# Nanobody edits at the helical face of a DUF892 protein

The target is a bacterial DUF892 family protein, or possibly one domain of it: MELQDHLHATLKGMMEAINTGATESLVAQIKKIDEIGEALGTEAPPMLRHYLEKRSYAKALDFLEGRDETAAPNC

The starting nanobody (VHH) is: QLQLVESGGGLVQAGGSMRLSCAASGSISGYLMGWHRQAPGKQRELVAAIFYDITRYDDSVKGRFTISRDNTKNTVYLQMNSLKVEDTAVYYCARQARPGTGPDYWGQGTQVTVSS

Co-folded model of the target and the binder:
């Protein structure tokens, strides 16, 4: 599994945990996101790296799924 | 010790809008924050939650309520639109310190009354 695919899966899992109230995994999920972001480093797309640095996880997921954010480009 | 203070409640006509604020006395960054409500004779129920920029809503309020946060002000907001009489309740702000443990800090609550 590519690092970006692993990141995508972890972000989706975190969204699901919040949506269902099964939040006991959130700490581990944040740690995994941090580890993947570090491993990707400067090879990550600049906007994705920016979102991870700002802890904009919903925006990071939208980026990975190819959704356009030009209407609300705040970082 | 963290304090949470809600404000913005009051009386509003059905179909109207209202914005609640929850001011925290300390940092709420990195915490799961939520709005709960308790109608007379009912159990307290989760209305909306926010963790970083991730949001969750009870099905009864989806599309009408929006939770948001301003980390520079340590404040969480609940924008309530298209209000219904059924939304009448005391609204509480809460912080969850650890996942799976439930909220560890609650505000005093603010009354929202929706009249027909």
């Amino acid at each position: 599994m590519e690092l970006q695919d692993h990141l995508h899966a972890t972000l989706k899992g975190m969204m699901e945990a919040i949506n269902t109230g099964a939040t006991e995994s959130l700490v581990a999920q944040i740690k995994k996101i941090d580890e993947i972001g570090e491993a990707l480093g400067t090879e990550a797309p600049p906007m994705l790296r920016h979102y991870l640095e700002k802890r904009s996880y919903a925006k990071a997921l939208d980026f990975l799924e190819g959704r356009d954010e030009t209407a609300a480009p705040n970082c | 010790q963290l304090q949470l203070v809600e404000s913005g409640g009051g009386l509003v006509q059905a179909g109207g809008s209202m914005r609640l604020s929850c001011a925290a006395s300390g940092s709420i960054s990195g915490y799961l924050m939520g709005w709960h409500r308790q109608a007379p004779g009912k159990q307290r129920e989760l209305v909306a939650a926010i963790f970083y920029d991730i949001t969750r809503y009870d099905d009864s309020v989806k599309g009408r309520f929006t939770i948001s946060r301003d980390n520079t002000k340590n404040t969480v907001y609940l924008q309530m639109n298209s209000l219904k009489v059924e939304d009448t309740a005391v609204y509480y702000c809460a912080r969850q310190a650890r996942p799976g443990t439930g909220p560890d800090y609650w505000g005093q609550g603010t009354q929202v009354t929706v009249s027909s």

The site is mostly helical. The target offers hydrophobic side chains such as M14, M15, I18, L26 and I30, polar ones such as N19 and T23, and a stretch from R55 to K59 where a loop runs into a helix. Numbering is sequential along each chain rather than by an antibody scheme.

Every structure and outcome here comes from computation, with nothing measured at the bench. Each step edits the running best, initially the starting nanobody, and is compared with it.

## CDR2 and the target's loop-to-helix junction

Step 1 is Y52D, in the binder's CDR2, where the tyrosine rests against target I30, R55 and Y57. The edit is predicted to diminish binding sharply. The variant cannot be placed reliably on the target, so the reason is an inference: a short, charged side chain probably cannot cover the surface that the ring covers.

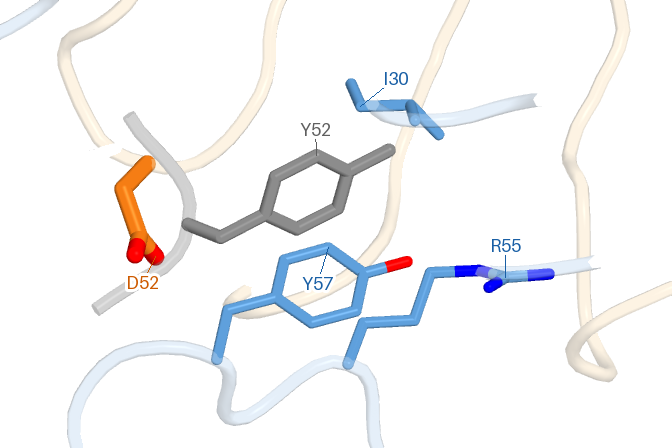
Y52D beside target I30, R55 and Y57, with the old side chain in gray, the new one in orange and target residues in blue. Dashes in these pictures mark polar contacts in a single prediction; the text goes by what most predictions agree on, which may be fewer bonds.

Step 2 makes the edit D53N. The binder's aspartate lies against target S56, Y57 and A58 and hydrogen-bonds to the backbone of Y57, A58 and K59. Predicted binding is greatly diminished, and no trustworthy pose emerges. Exposed backbone NH groups at the start of a helix suit a carboxylate well. Asparagine is nearly the same size, which points to the lost charge or acceptor oxygen as the problem.

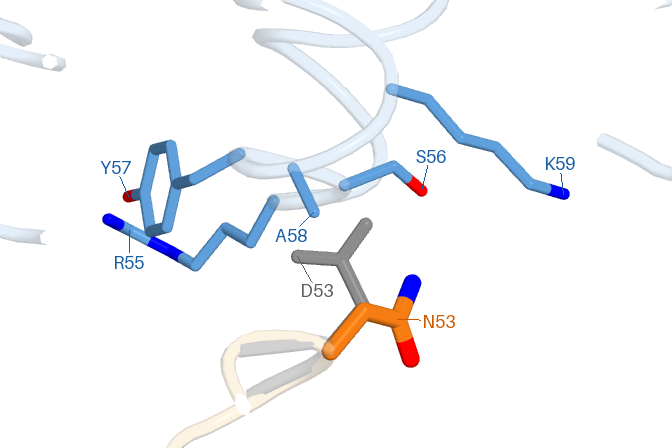
D53N, laid onto the earlier design's pose, with target residues R55 through K59.

Step 3 tries Y52N, again replacing the ring that touches target I30, R55 and Y57. This too is expected to diminish binding severely, and the binding mode is uncertain. Since a neutral residue also fares badly, the loss of the large ring is a likelier explanation for both edits than charge.

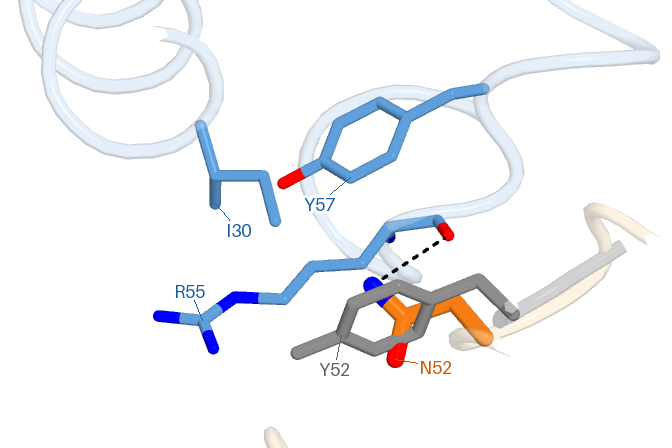
Y52N with target I30, R55 and Y57.

Step 4 combines D53R with G100Q. Binder D53 holds the target backbone at the junction, while G100 in CDR3 hydrogen-bonds through its own backbone to target T23. Together they diminish computed binding by a wide margin, leaving no dependable pose. Arginine reverses the charge at the helix start, a plausible cause, though the two edits cannot be separated here.

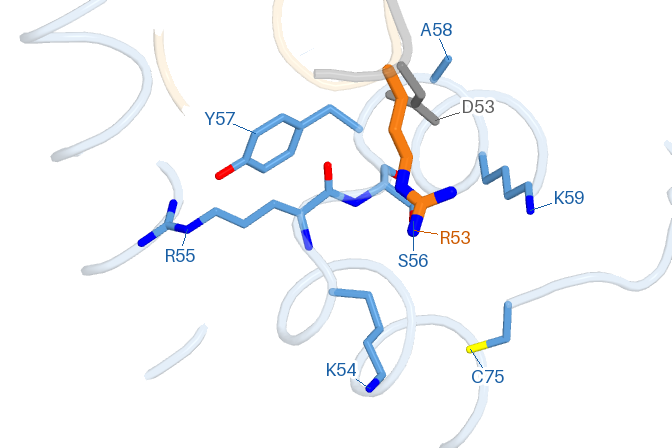
D53R, laid onto the earlier design's pose, near target K54 through K59 and C75.

## CDR2 along the helix carrying target I18

Step 5 pairs Y52Q with R56S. Binder Y52 contacts target I30, R55 and Y57, and binder R56 lies along target I18 and N19, hydrogen-bonding to the N19 backbone. The pair is predicted to diminish binding. The new contacts are unresolved, and either edit could be responsible.

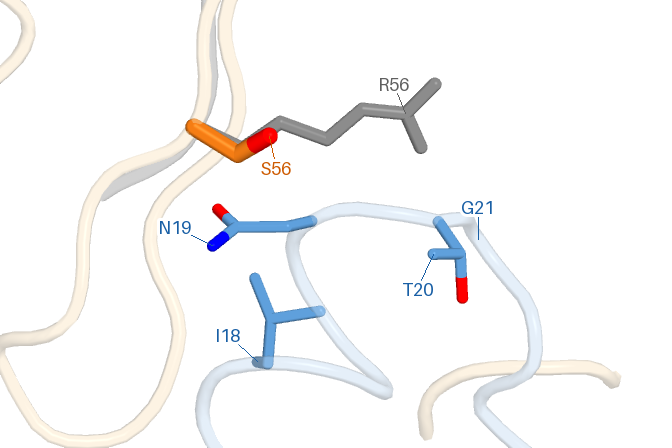
R56S, laid onto the earlier design's pose, with target I18, N19, T20 and G21.

Step 6 is I54W, at a binder isoleucine nestled against target M14, M15 and I18. Modelled binding is diminished, with no clear placement for the variant. Tryptophan keeps the hydrophobic character, so its rigid bulk may be what suits this spot poorly.

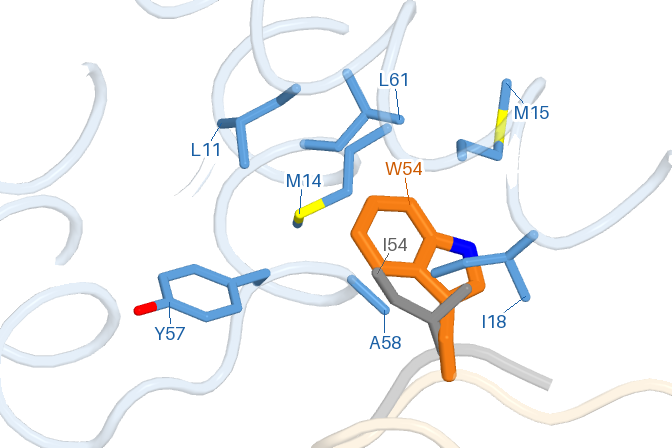
I54W among target L11, M14, M15, I18, Y57, A58 and L61.

Step 7 takes R56S alone, replacing the arginine that reaches target I18 and N19. The prediction is for strongly diminished binding, again without a reliable pose. Serine is probably too short to supply either the packing or the backbone hydrogen bond. The contacts do not explain why the loss is larger here than alongside Y52Q.

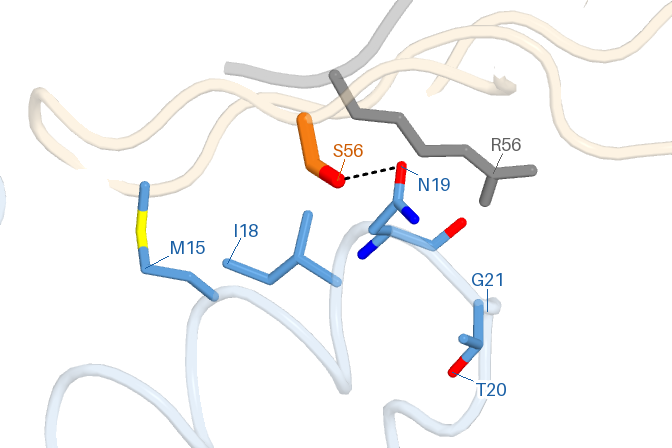
R56S with target M15 and I18 through G21.

## CDR3 beside the helix carrying target V27

Step 8 introduces P99T in CDR3, where the proline touches target T23, E24, L26 and V27. The edit is predicted to boost binding, and this variant becomes the running best.

The threonine itself keeps no consistent contact with the target. Instead, binder L32 in CDR1 now meets target I18 and binder R98 meets target V27, while the hydrogen bond from binder G100 to target T23 drops out. Proline restricts the backbone, so replacing it may let the loop and its neighbors settle differently. A residue can touch the target extensively and still be worth replacing.

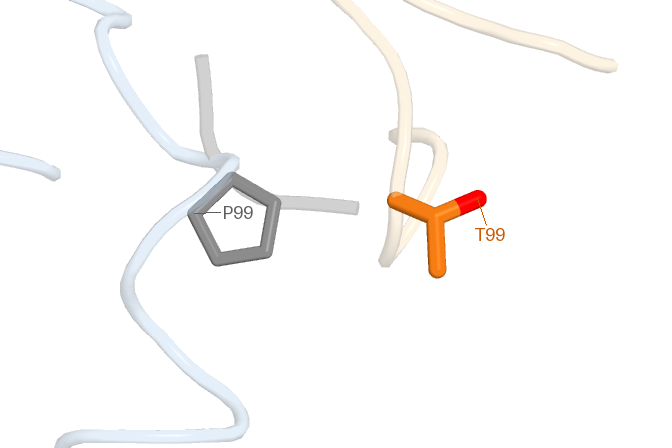
P99T, with the old binder laid onto the new pose and no target residue close enough to draw.

## The hydrophobic patch around target M14

Step 9 applies F51V and R98Y to the P99T design. Binder F51 sits among target M14, I18, L26 and I30, and binder R98 leans on target V27. Expected binding is heavily diminished, and the complex has no convincing pose. Valine may leave the hydrophobic patch underfilled, but the tyrosine could also contribute.

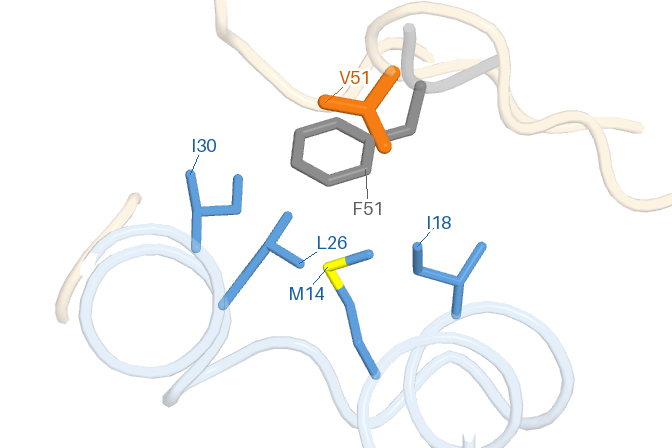
F51V with target M14, I18, L26 and I30.

Step 10 is F51W, enlarging the ring that contacts those same target residues. It is predicted to diminish binding greatly. The tryptophan still touches target M14, I18, L26 and I30, yet binder L32 loses target I18 and binder R98 loses target V27. The larger ring may be holding neighboring parts of the binder off the surface.

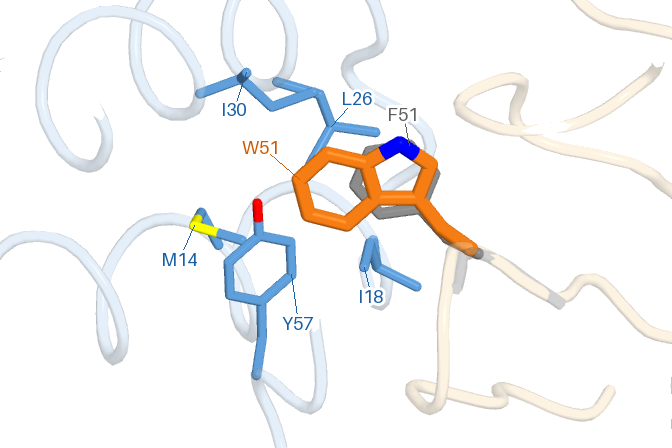
F51W with target M14, I18, L26, I30 and Y57.

Step 11 brings I54M and R98Q together. In the running best, binder I54 touches target M15, I18 and A58, and binder R98 touches target V27. The pair boosts predicted binding, so both edits are carried forward with P99T.

M54 keeps the isoleucine's contacts and adds target M14 and Y57, while Q98 stays against V27. A flexible, unbranched methionine may reach into space that tryptophan fits poorly. Neither edit is tested alone, however, so the credit belongs to the pair.

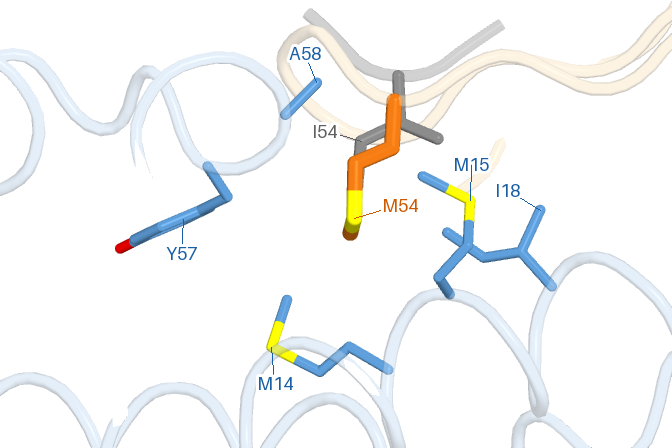
I54M with target M14, M15, I18, Y57 and A58.

## Polar contacts at target T23 and the junction

Step 12 is Q96D, at a CDR3 glutamine that hydrogen-bonds to target T23. Computed binding gets a large boost, and the edit joins the running best. The aspartate retains the hydrogen bond and also fits against T23. A shorter side chain with a charged acceptor plausibly makes a closer, better-defined contact with the threonine.

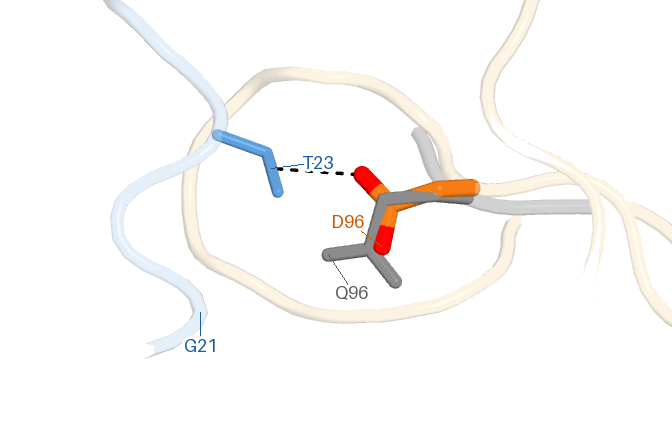
Q96D with target G21 and T23.

Step 13 combines D53L and G100S. Binder D53 still bonds to the backbone of target Y57, A58 and K59, and in this running best binder G100 again has its backbone bond to target T23. Binding is predicted to diminish steeply, and the variant finds no settled pose. Leucine's side chain cannot accept hydrogen bonds, which fits the other losses at position 53, although G100S may share the blame.

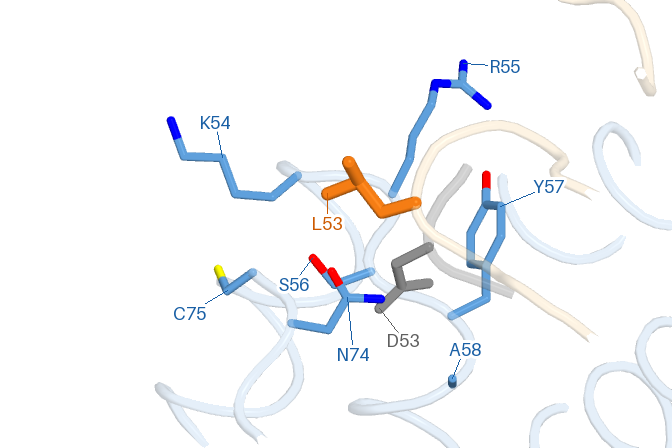
D53L near target K54 through A58, N74 and C75.

## The CDR2 aromatics beside target I30

Step 14 repeats F51W on the current running best, where the phenylalanine still contacts target M14, I18, L26 and I30. The edit diminishes modelled binding, though less severely than in step 10. The tryptophan keeps those partners and adds target Y57. Touching more of the target need not mean fitting better, and the ring is probably too large in both backgrounds.

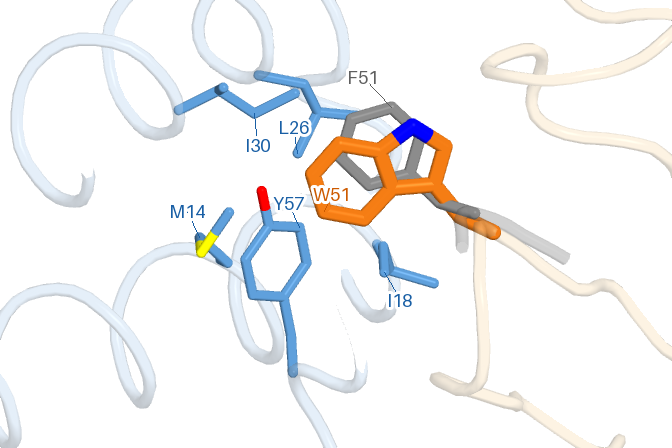
F51W surrounded by target M14, I18, L26, I30 and Y57.

Step 15 makes F51T and G100K, changing the ring on the hydrophobic patch and the glycine bonded to target T23. The pair is expected to diminish binding drastically. Binder T51 reaches only target I18, K100 has no lasting contact, and D96 no longer rests against target T23. Both the hydrophobic center and the CDR3 contact appear to suffer, and the loss cannot be assigned to one edit.

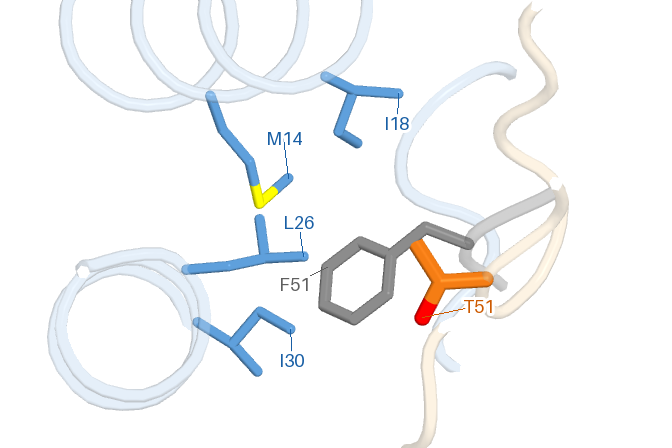
F51T with target M14, I18, L26 and I30.

Step 16 is Y52W, exchanging the ring against target I30, R55 and Y57 for a larger one. Predicted binding is essentially unchanged, and the running best keeps its tyrosine. The tryptophan contacts target R55 and Y57 but gives up I30. Set beside the small polar replacements, this suggests that a broad aromatic face matters more here than the particular ring.

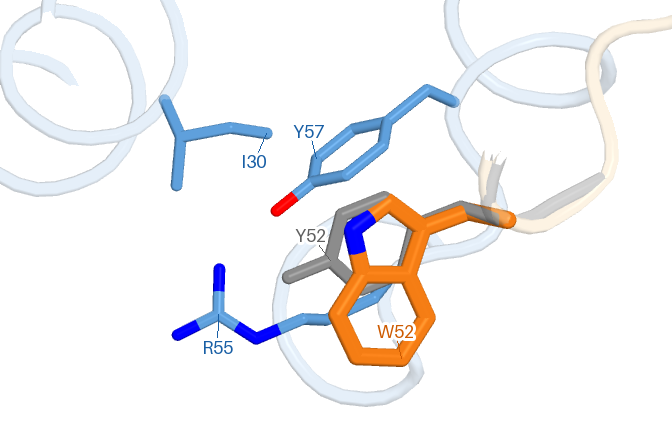
Y52W with target I30, R55 and Y57.

## The whole interface

The overall best design carries I54M, Q96D, R98Q and P99T. Together they are predicted to boost binding greatly over the start, and the interface is modelled with confidence.

Its sequence is: QLQLVESGGGLVQAGGSMRLSCAASGSISGYLMGWHRQAPGKQRELVAAIFYDMTRYDDSVKGRFTISRDNTKNTVYLQMNSLKVEDTAVYYCARDAQTGTGPDYWGQGTQVTVSS

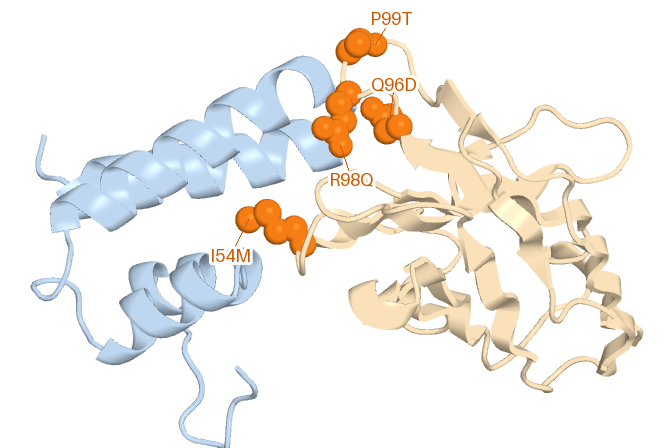
The final complex, with the target in pale blue, the binder in pale orange and the side chains that differ from the start as orange spheres.

The predictions favor a binder whose CDR2 covers the hydrophobic patch with well-sized side chains. Phenylalanine at 51 suits target M14, I18, L26 and I30, and either tyrosine or tryptophan at 52 suits target R55 and Y57. Methionine at 54, favored together with glutamine at 98, reaches target L11, M14, M15, I18, Y57 and A58 in the final model.

Around that center, they favor aspartate at 53 for the backbone at the target's helix start, arginine at 56 to reach target I18 and N19, and aspartate at 96 for target T23. Threonine is preferred to proline at 99, probably for its effect on the loop.

The predictions argue against tryptophan at 51 or 54, small polar residues at 52, losing the carboxylate at 53, and shortening 56 to serine. Shrinking 51 and replacing the glycine at 100 also look unfavorable, though the evidence for both comes only from paired edits.